The target is the copper homeostasis protein CutC from Gammaproteobacteria.

Target sequence: DFHYDALETELMLRDIAQCRALGCDGVVIGALDVQGGIDLALCRELVQAAGPLQVTFHRAFDAARDLPAALEQVIGLGCQRVLTSGGQVSAEAGAEVLAGLVTQAKGRISVMAGAGLGPANIAAIARRTGCTELHASAKGLRRSVMQFQNPALRGLDPDWSQTATATVAALRQALDGAR

Starting binder sequence: RYRLSLDVDDEAAADLGLVVPPPPRNREERAEAIRSLLEQARARLDPDDVLVFVISVPFVEGEPDPFSGFHLHRR

This is the structural model for those sequences.
């Protein structure tokens, strides 16, 4: 539920400091208060700790009670991007909300579409929403097949072994073609 | 140009040709893992792509904290 205690806060600050000291390009944060708003006090601390690093607000955003209001809060924190599915289970389901958030943002923050993006839908979602940054899993289908372990696991067709490299290439090709 | 952001676990990283260290047991090992991944990723990243890693040390609370992600991209 994205609410954190003092010990968890200290761990986050230490992790951010380490990423900063080692030269990472950015960090991913997100926290909500018990009312479903952005935990501004904590997030300000995290952004301050990140210093010059880019800050992405993660999908905790989708759990906020009022997404348009939360967007203004995330912009006010100084985050460079927000990862969101428009408050829905997937970016496809949330595409209209995502498009509204992109319009509201007016370039002040990058609204990065995420959740449920794959090669078959990523280009269409980019066009529908106006999002220019899109987030997908590089994980291959291999894990899905293993999770479906049963005594009849005699694999039948090799398409259950698609690698992350092939998936990433397909995502990139779909986006390149959408231009 | 669209920017592709990717959530990468150990198996996906290996498929992308990255040598992923074992999960760190402490913050020194986390630093070494991050350093290794930064060097490898910057040698291989497409400038328009971002790789997101989650690397955490569970020792303090006994739970893997949901934050600890960092991302890499070239500008």
């Amino acid at each position: 539920d994205f609410h954190y205690d003092a010990l968890e806060t200290e761990l986050m600050l230490r992790d951010i400091a380490q990423c900063r000291a080692l030269g990472c390009d950015g960090v991913v944060i997100g926290a909500l208060d018990v009312q479903g708003g952005i935990d501004l006090a904590l997030c300000r601390e995290l952004v301050q700790a990140a210093g010059p690093l880019q800050v992405t607000f993660h999908r905790a955003f989708d759990a906020a009670r009022d997404l348009p209001a939360a967007l203004e809060q995330v912009i006010g924190l100084g985050c460079q991007r927000v990862l969101t599915s428009g408050g829905q289970v997937s970016a496809e389901a949330g595409a209209e909300v995502l498009a509204g958030l992109v319009t509201q943002a007016k370039g002040r923050i990058s609204v990065m579409a995420g959740a449920g993006l794959g090669p078959a839908n990523i280009a269409a979602i980019a066009r529908r929403t106006g999002c220019t940054e899109l987030h997908a899993s590089a994980k291959g289908l291999r894990r899905s097949v293993m999770q479906f372990q049963n005594p009849a696991l005699r694999g039948l067709d090799p398409d259950w072994s698609q690698t992350a490299t092939a998936t990433v290439a397909a995502l990139r090709q779909a986006l390149d073609g959408a231009r | 140009r669209y920017r592709l952001s990717l959530d990468v676990d150990d198996e996906a990283a290996a498929d992308l040709g990255l040598v992923v260290p074992p999960p760190p047991r402490n913050r020194e090992e986390r630093a070494e893992a991050i350093r290794s991944l930064l060097e490898q990723a910057r040698a291989r990243l497409d400038p328009d792509d971002v790789l997101v890693f989650v690397i955490s040390v569970p020792f303090v609370e006994g739970e893997p904290d949901p934050f600890s992600g960092f991302h890499l991209h070239r500008r």

All structures and binding effects described here are computed, not observed.

## Mutant 1: R3D/S5D

In the binder's first strand, R3 forms a salt bridge with target E133, and S5 hydrogen-bonds to target H135. Does R3D/S5D make a worse binder than the starting design?

Result: Yes, it is predicted to bind worse. No reliable pose emerges, so contacts cannot explain why, though an aspartate near target E133 could be repelled.

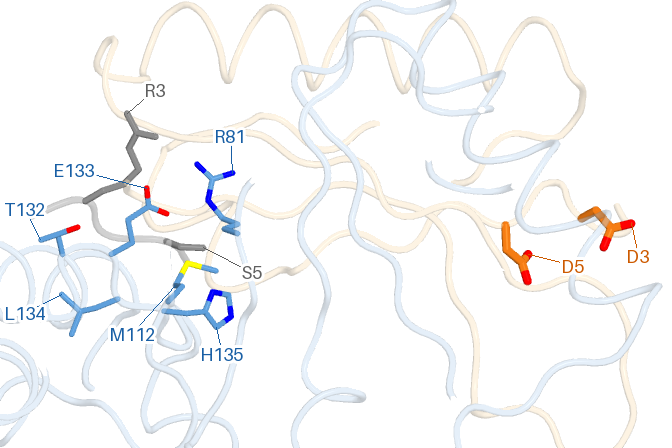
R3D/S5D laid onto the earlier pose near target E133 and H135, with old side chains gray, new ones orange and target residues blue. Throughout, dashed lines are the polar contacts of just the one model drawn; the description keeps to bonds found in a majority of the models.

## Mutant 2: E11Q

Binder E11, in the first helix, has no steady target contact. Is predicted binding stronger or weaker with E11Q?

Result: Neither; about equal. The glutamine only grazes target R142, and the starting design remains the current lead.

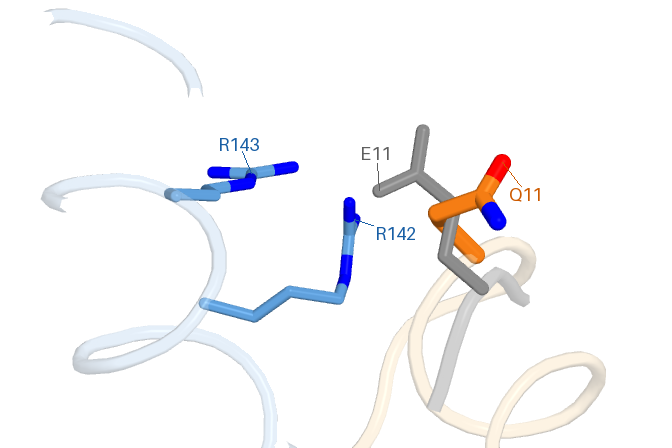
E11Q beside target R142 and R143.

## Mutant 3: F53Q

Binder F53, in the second strand, makes no lasting contact with the target. Is F53Q an upgrade or a downgrade?

Result: A predicted upgrade, and it becomes the current lead. The pose shifts, with Q53 lying against target G26 and V28 and hydrogen-bonding to target T56. Binder V52 gains backbone pairing with target D25. The amide offers a bond that phenylalanine cannot, which may help seat this strand.

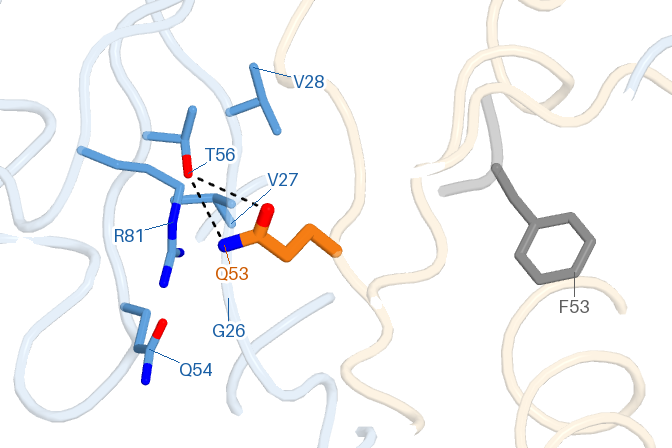
F53Q near target G26, V28 and T56, with the old binder laid onto the new pose.

## Mutant 4: V52L

Binder V52 pairs with the backbone of target D25 and G26. How does V52L compare with the current lead in affinity?

Result: The predictions match closely, and V52 stays. Leucine keeps the same backbone bonds, which probably matter more here than the side chain.

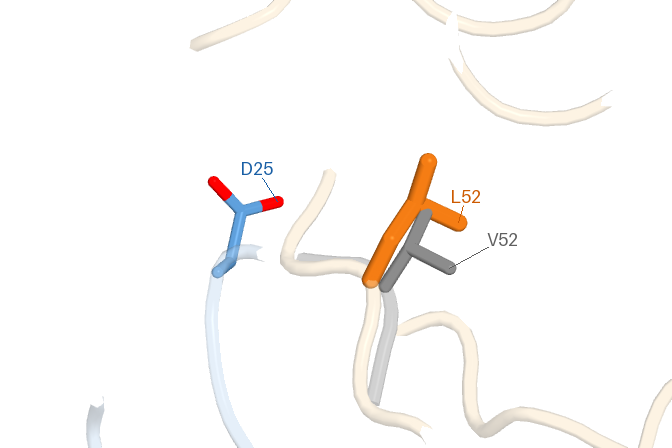
V52L beside target D25.

## Mutant 5: I55N/H73L

Binder I55, in the second strand, rests on target V28, while H73, in the third, lies against target R81 and M112. Does I55N/H73L weaken the interaction?

Result: No, the modelled interaction tightens, and both edits carry forward. Each new residue only brushes the same partners, and binder F59 gains a backbone hydrogen bond to target D15. These contacts do not clearly explain the gain.

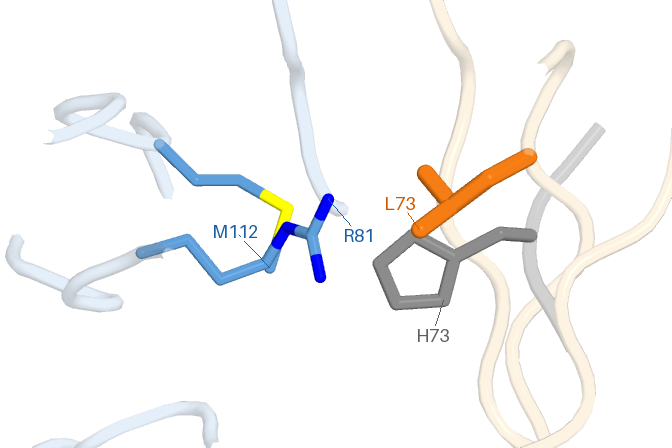
H73L beside target R81 and M112.

## Mutant 6: R27W/S56V

Binder R27, in the second helix, touches target R14 and Q18 and forms a salt bridge with target D15. Binder loop residue S56 contacts target I16 and bonds to the backbone of target V28. Would R27W/S56V hurt the binder's grip?

Result: No, it is predicted to improve it, and both edits join the current lead. W27 lies against target R14 and D15. V56 keeps the backbone pairing and nestles among target M12, D15, I16, V27 and I29. Valine suits this largely hydrophobic patch, and tryptophan removes a positive charge beside target R14, so either edit could contribute.

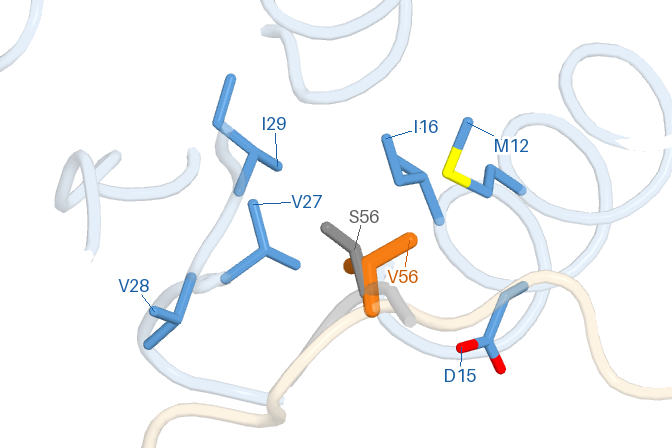
S56V among target M12, D15, I16, V27, V28 and I29.

## Mutant 7: L38I/R75K

Binder L38, in the second helix, sits on target L22 and C24, and the binder's terminal R75 makes a backbone hydrogen bond with target R172. Is L38I/R75K a worse binder than the current lead?

Result: Yes, its predicted binding is worse. I38 keeps both partners, but K75 has no steady contact. The lost bond may matter, as may isoleucine's poorer fit in a helix.

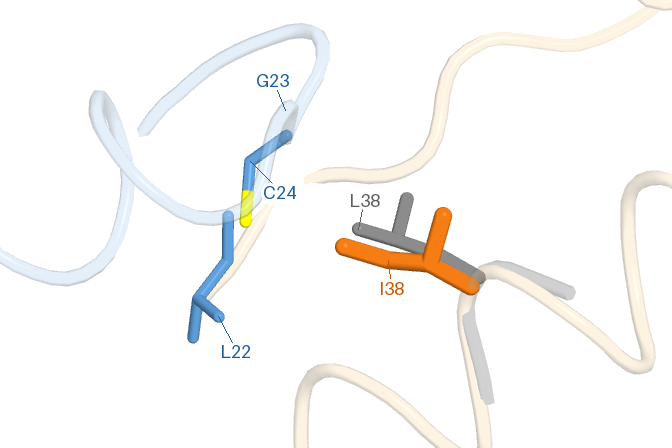
L38I beside target L22, G23 and C24.

## Mutant 8: Y2P/H71I

Near the binder's N-terminus, Y2 touches target A126, T132, L134, L175 and A178. Binder H71, in the third strand, meets target V28 and H135. Is binding stronger or weaker with Y2P/H71I?

Result: Stronger, by prediction, and this becomes the current lead. P2 retains only target L175 and a backbone bond with target R172, while I71 has no steady partner. Nearby, binder L6 gains contact with target A136. The first strand may sit better, though neither edit is tested alone.

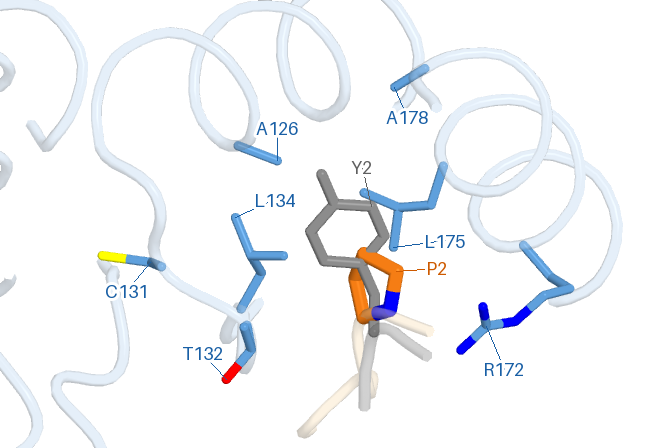
Y2P near target T132, L134, R172 and L175.

## Mutant 9: G17Q

Binder G17 lies in a loop without steady target contact. Is G17Q an upgrade or a downgrade?

Result: Neither; a predicted sideways move, so G17 stays. Glutamine finds no partner either, suggesting this position lies outside the interface.

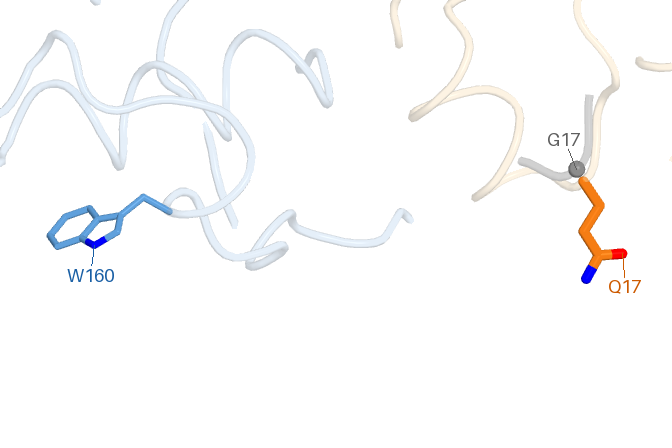
G17Q with target W160.

## Mutant 10: V56Y/P58W

Binder V56 occupies the patch around target I16, and P58, in the same loop, rests on target Y4, E8, L11 and M12. How does V56Y/P58W compare with the current lead?

Result: Its predicted affinity falls far short. Y56 touches only target M12 and H58 and loses the backbone pairing with target V28, while W58 keeps only target L11. Two large rings are probably more than this site can hold.

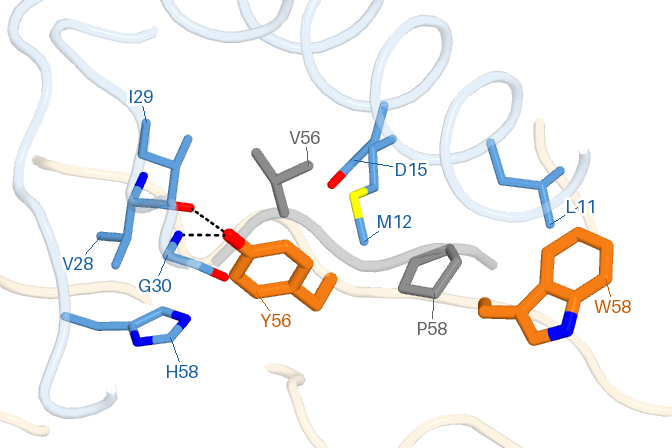
V56Y/P58W near target L11, M12, V28 and H58.

## Mutant 11: D15Y/L72Y

Binder D15, in the first helix, touches target A164, and binder L72, in the third strand, touches target E133. Does D15Y/L72Y weaken the interaction?

Result: Yes, the computed interaction weakens. Y15 meets target V168 instead. Y72 touches target R81 and hydrogen-bonds to target E133, while binder R3 loses its salt bridge to E133. That exchange may cost more than it returns.

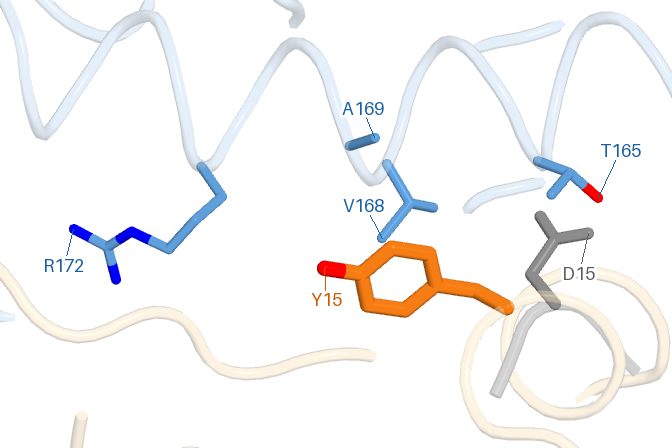
D15Y near target T165 and V168, with the old binder laid onto the new pose.

## Mutant 12: S5V/P58Q

Binder S5 hydrogen-bonds to target H135, and binder P58 sits against target Y4, E8, L11 and M12. Would S5V/P58Q hurt the binder's grip?

Result: Yes, it is expected to weaken binding. V5 keeps its strand pairing but loses the hydrogen bonds to target H135, and Q58 merely skims target H58. Losing either serine's hydroxyl or proline's compact fit could be responsible.

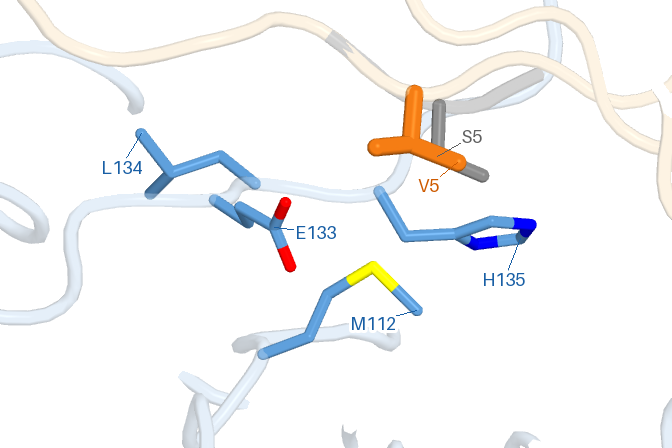
S5V beside target M112, L134 and H135.

## Mutant 13: R30K/A31L

In the binder's second helix, R30 forms a salt bridge with target D15, and A31 touches target Q18. Is R30K/A31L a worse binder than the current lead?

Result: Yes, it is predicted to be far worse. K30 preserves the salt bridge and L31 adds target L22, but binder V57 loses its backbone bond to target D15. Bulk at position 31 may disturb the neighbouring loop.

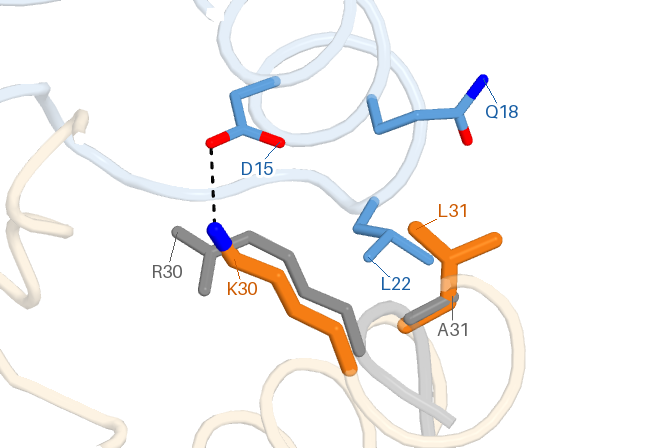
R30K/A31L beside target D15, Q18 and L22.

## Mutant 14: W27N/A31W

On that same binder helix, W27 covers target R14 and D15, and A31 faces target Q18. Is binding stronger or weaker with W27N/A31W?

Result: Much weaker, as modelled. N27 has no steady contact. W31 reaches target D15, Q18, C19 and L22, but binder I34, V57 and P58 each lose a contact. Crowding is again plausible, as is the missing ring at position 27.

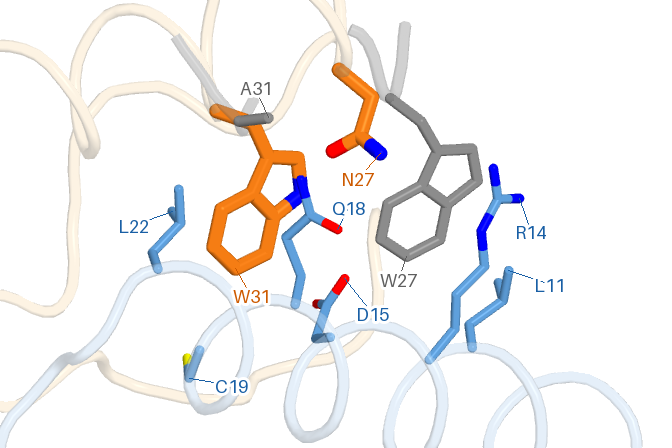
W27N/A31W near target R14, D15, Q18 and L22.

## Mutant 15: S5Q/L6K

In the binder's first strand, S5 bonds to target H135, and L6 lies against target A136 and V168. Is S5Q/L6K an upgrade or a downgrade?

Result: A large predicted downgrade. Q5 keeps its strand pairing but loses target H135, and K6 retains only target V168. Glutamine may be too long for serine's place, and lysine brings charge onto a nonpolar surface.

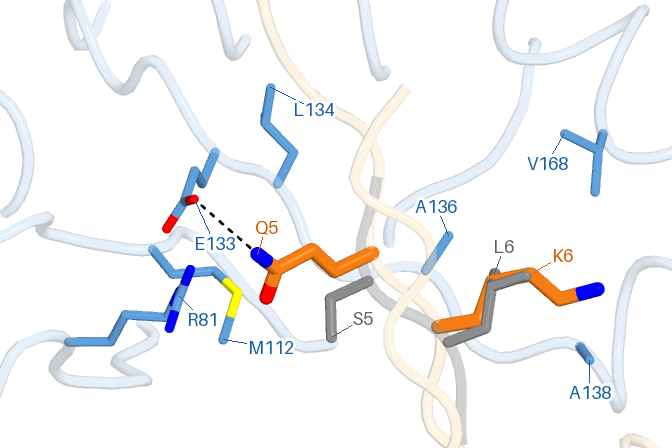
S5Q/L6K near target M112, A136 and V168.

## What the target wants

Mutant 8 is the best design overall, carrying Y2P/R27W/F53Q/I55N/S56V/H71I/H73L, and is predicted to bind far better than the start.

Final binder sequence: RPRLSLDVDDEAAADLGLVVPPPPRNWEERAEAIRSLLEQARARLDPDDVLVQVNVVPFVEGEPDPFSGFILLRR

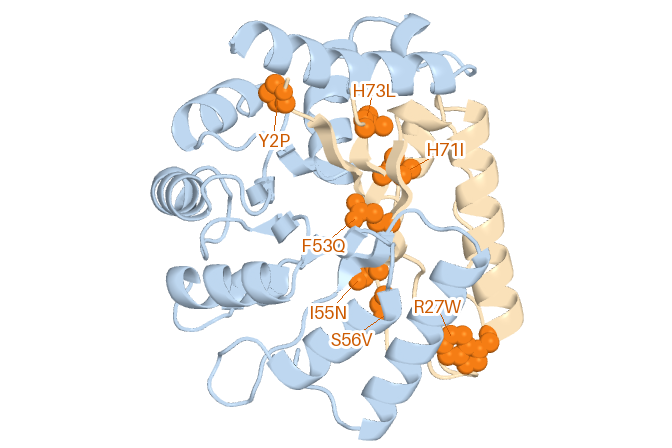
The final complex, with the target pale blue, the binder pale orange and side chains that differ from the start as orange spheres.

The predictions favor two stretches of backbone pairing: binder residues 3 to 5 along target T132 to A136, and binder residues 52 to 56 along target D25 to V28. The first is supported by arginine at binder position 3 for target E133, serine at 5 for target H135, and leucine at 6 for target A136 and V168. The second favors glutamine at binder position 53 for target T56, the only improvement traced to a single edit, followed by compact valine at 56 and proline at 58.

Against the target helix bearing R14, D15 and Q18, the favored binder has tryptophan at 27, arginine at 30 and a small alanine at 31.

The predictions disfavor bulk at binder positions 31, 56 and 58, acidic residues at 3 and 5, lysine at 6, and replacing S5, although all this evidence comes from paired edits.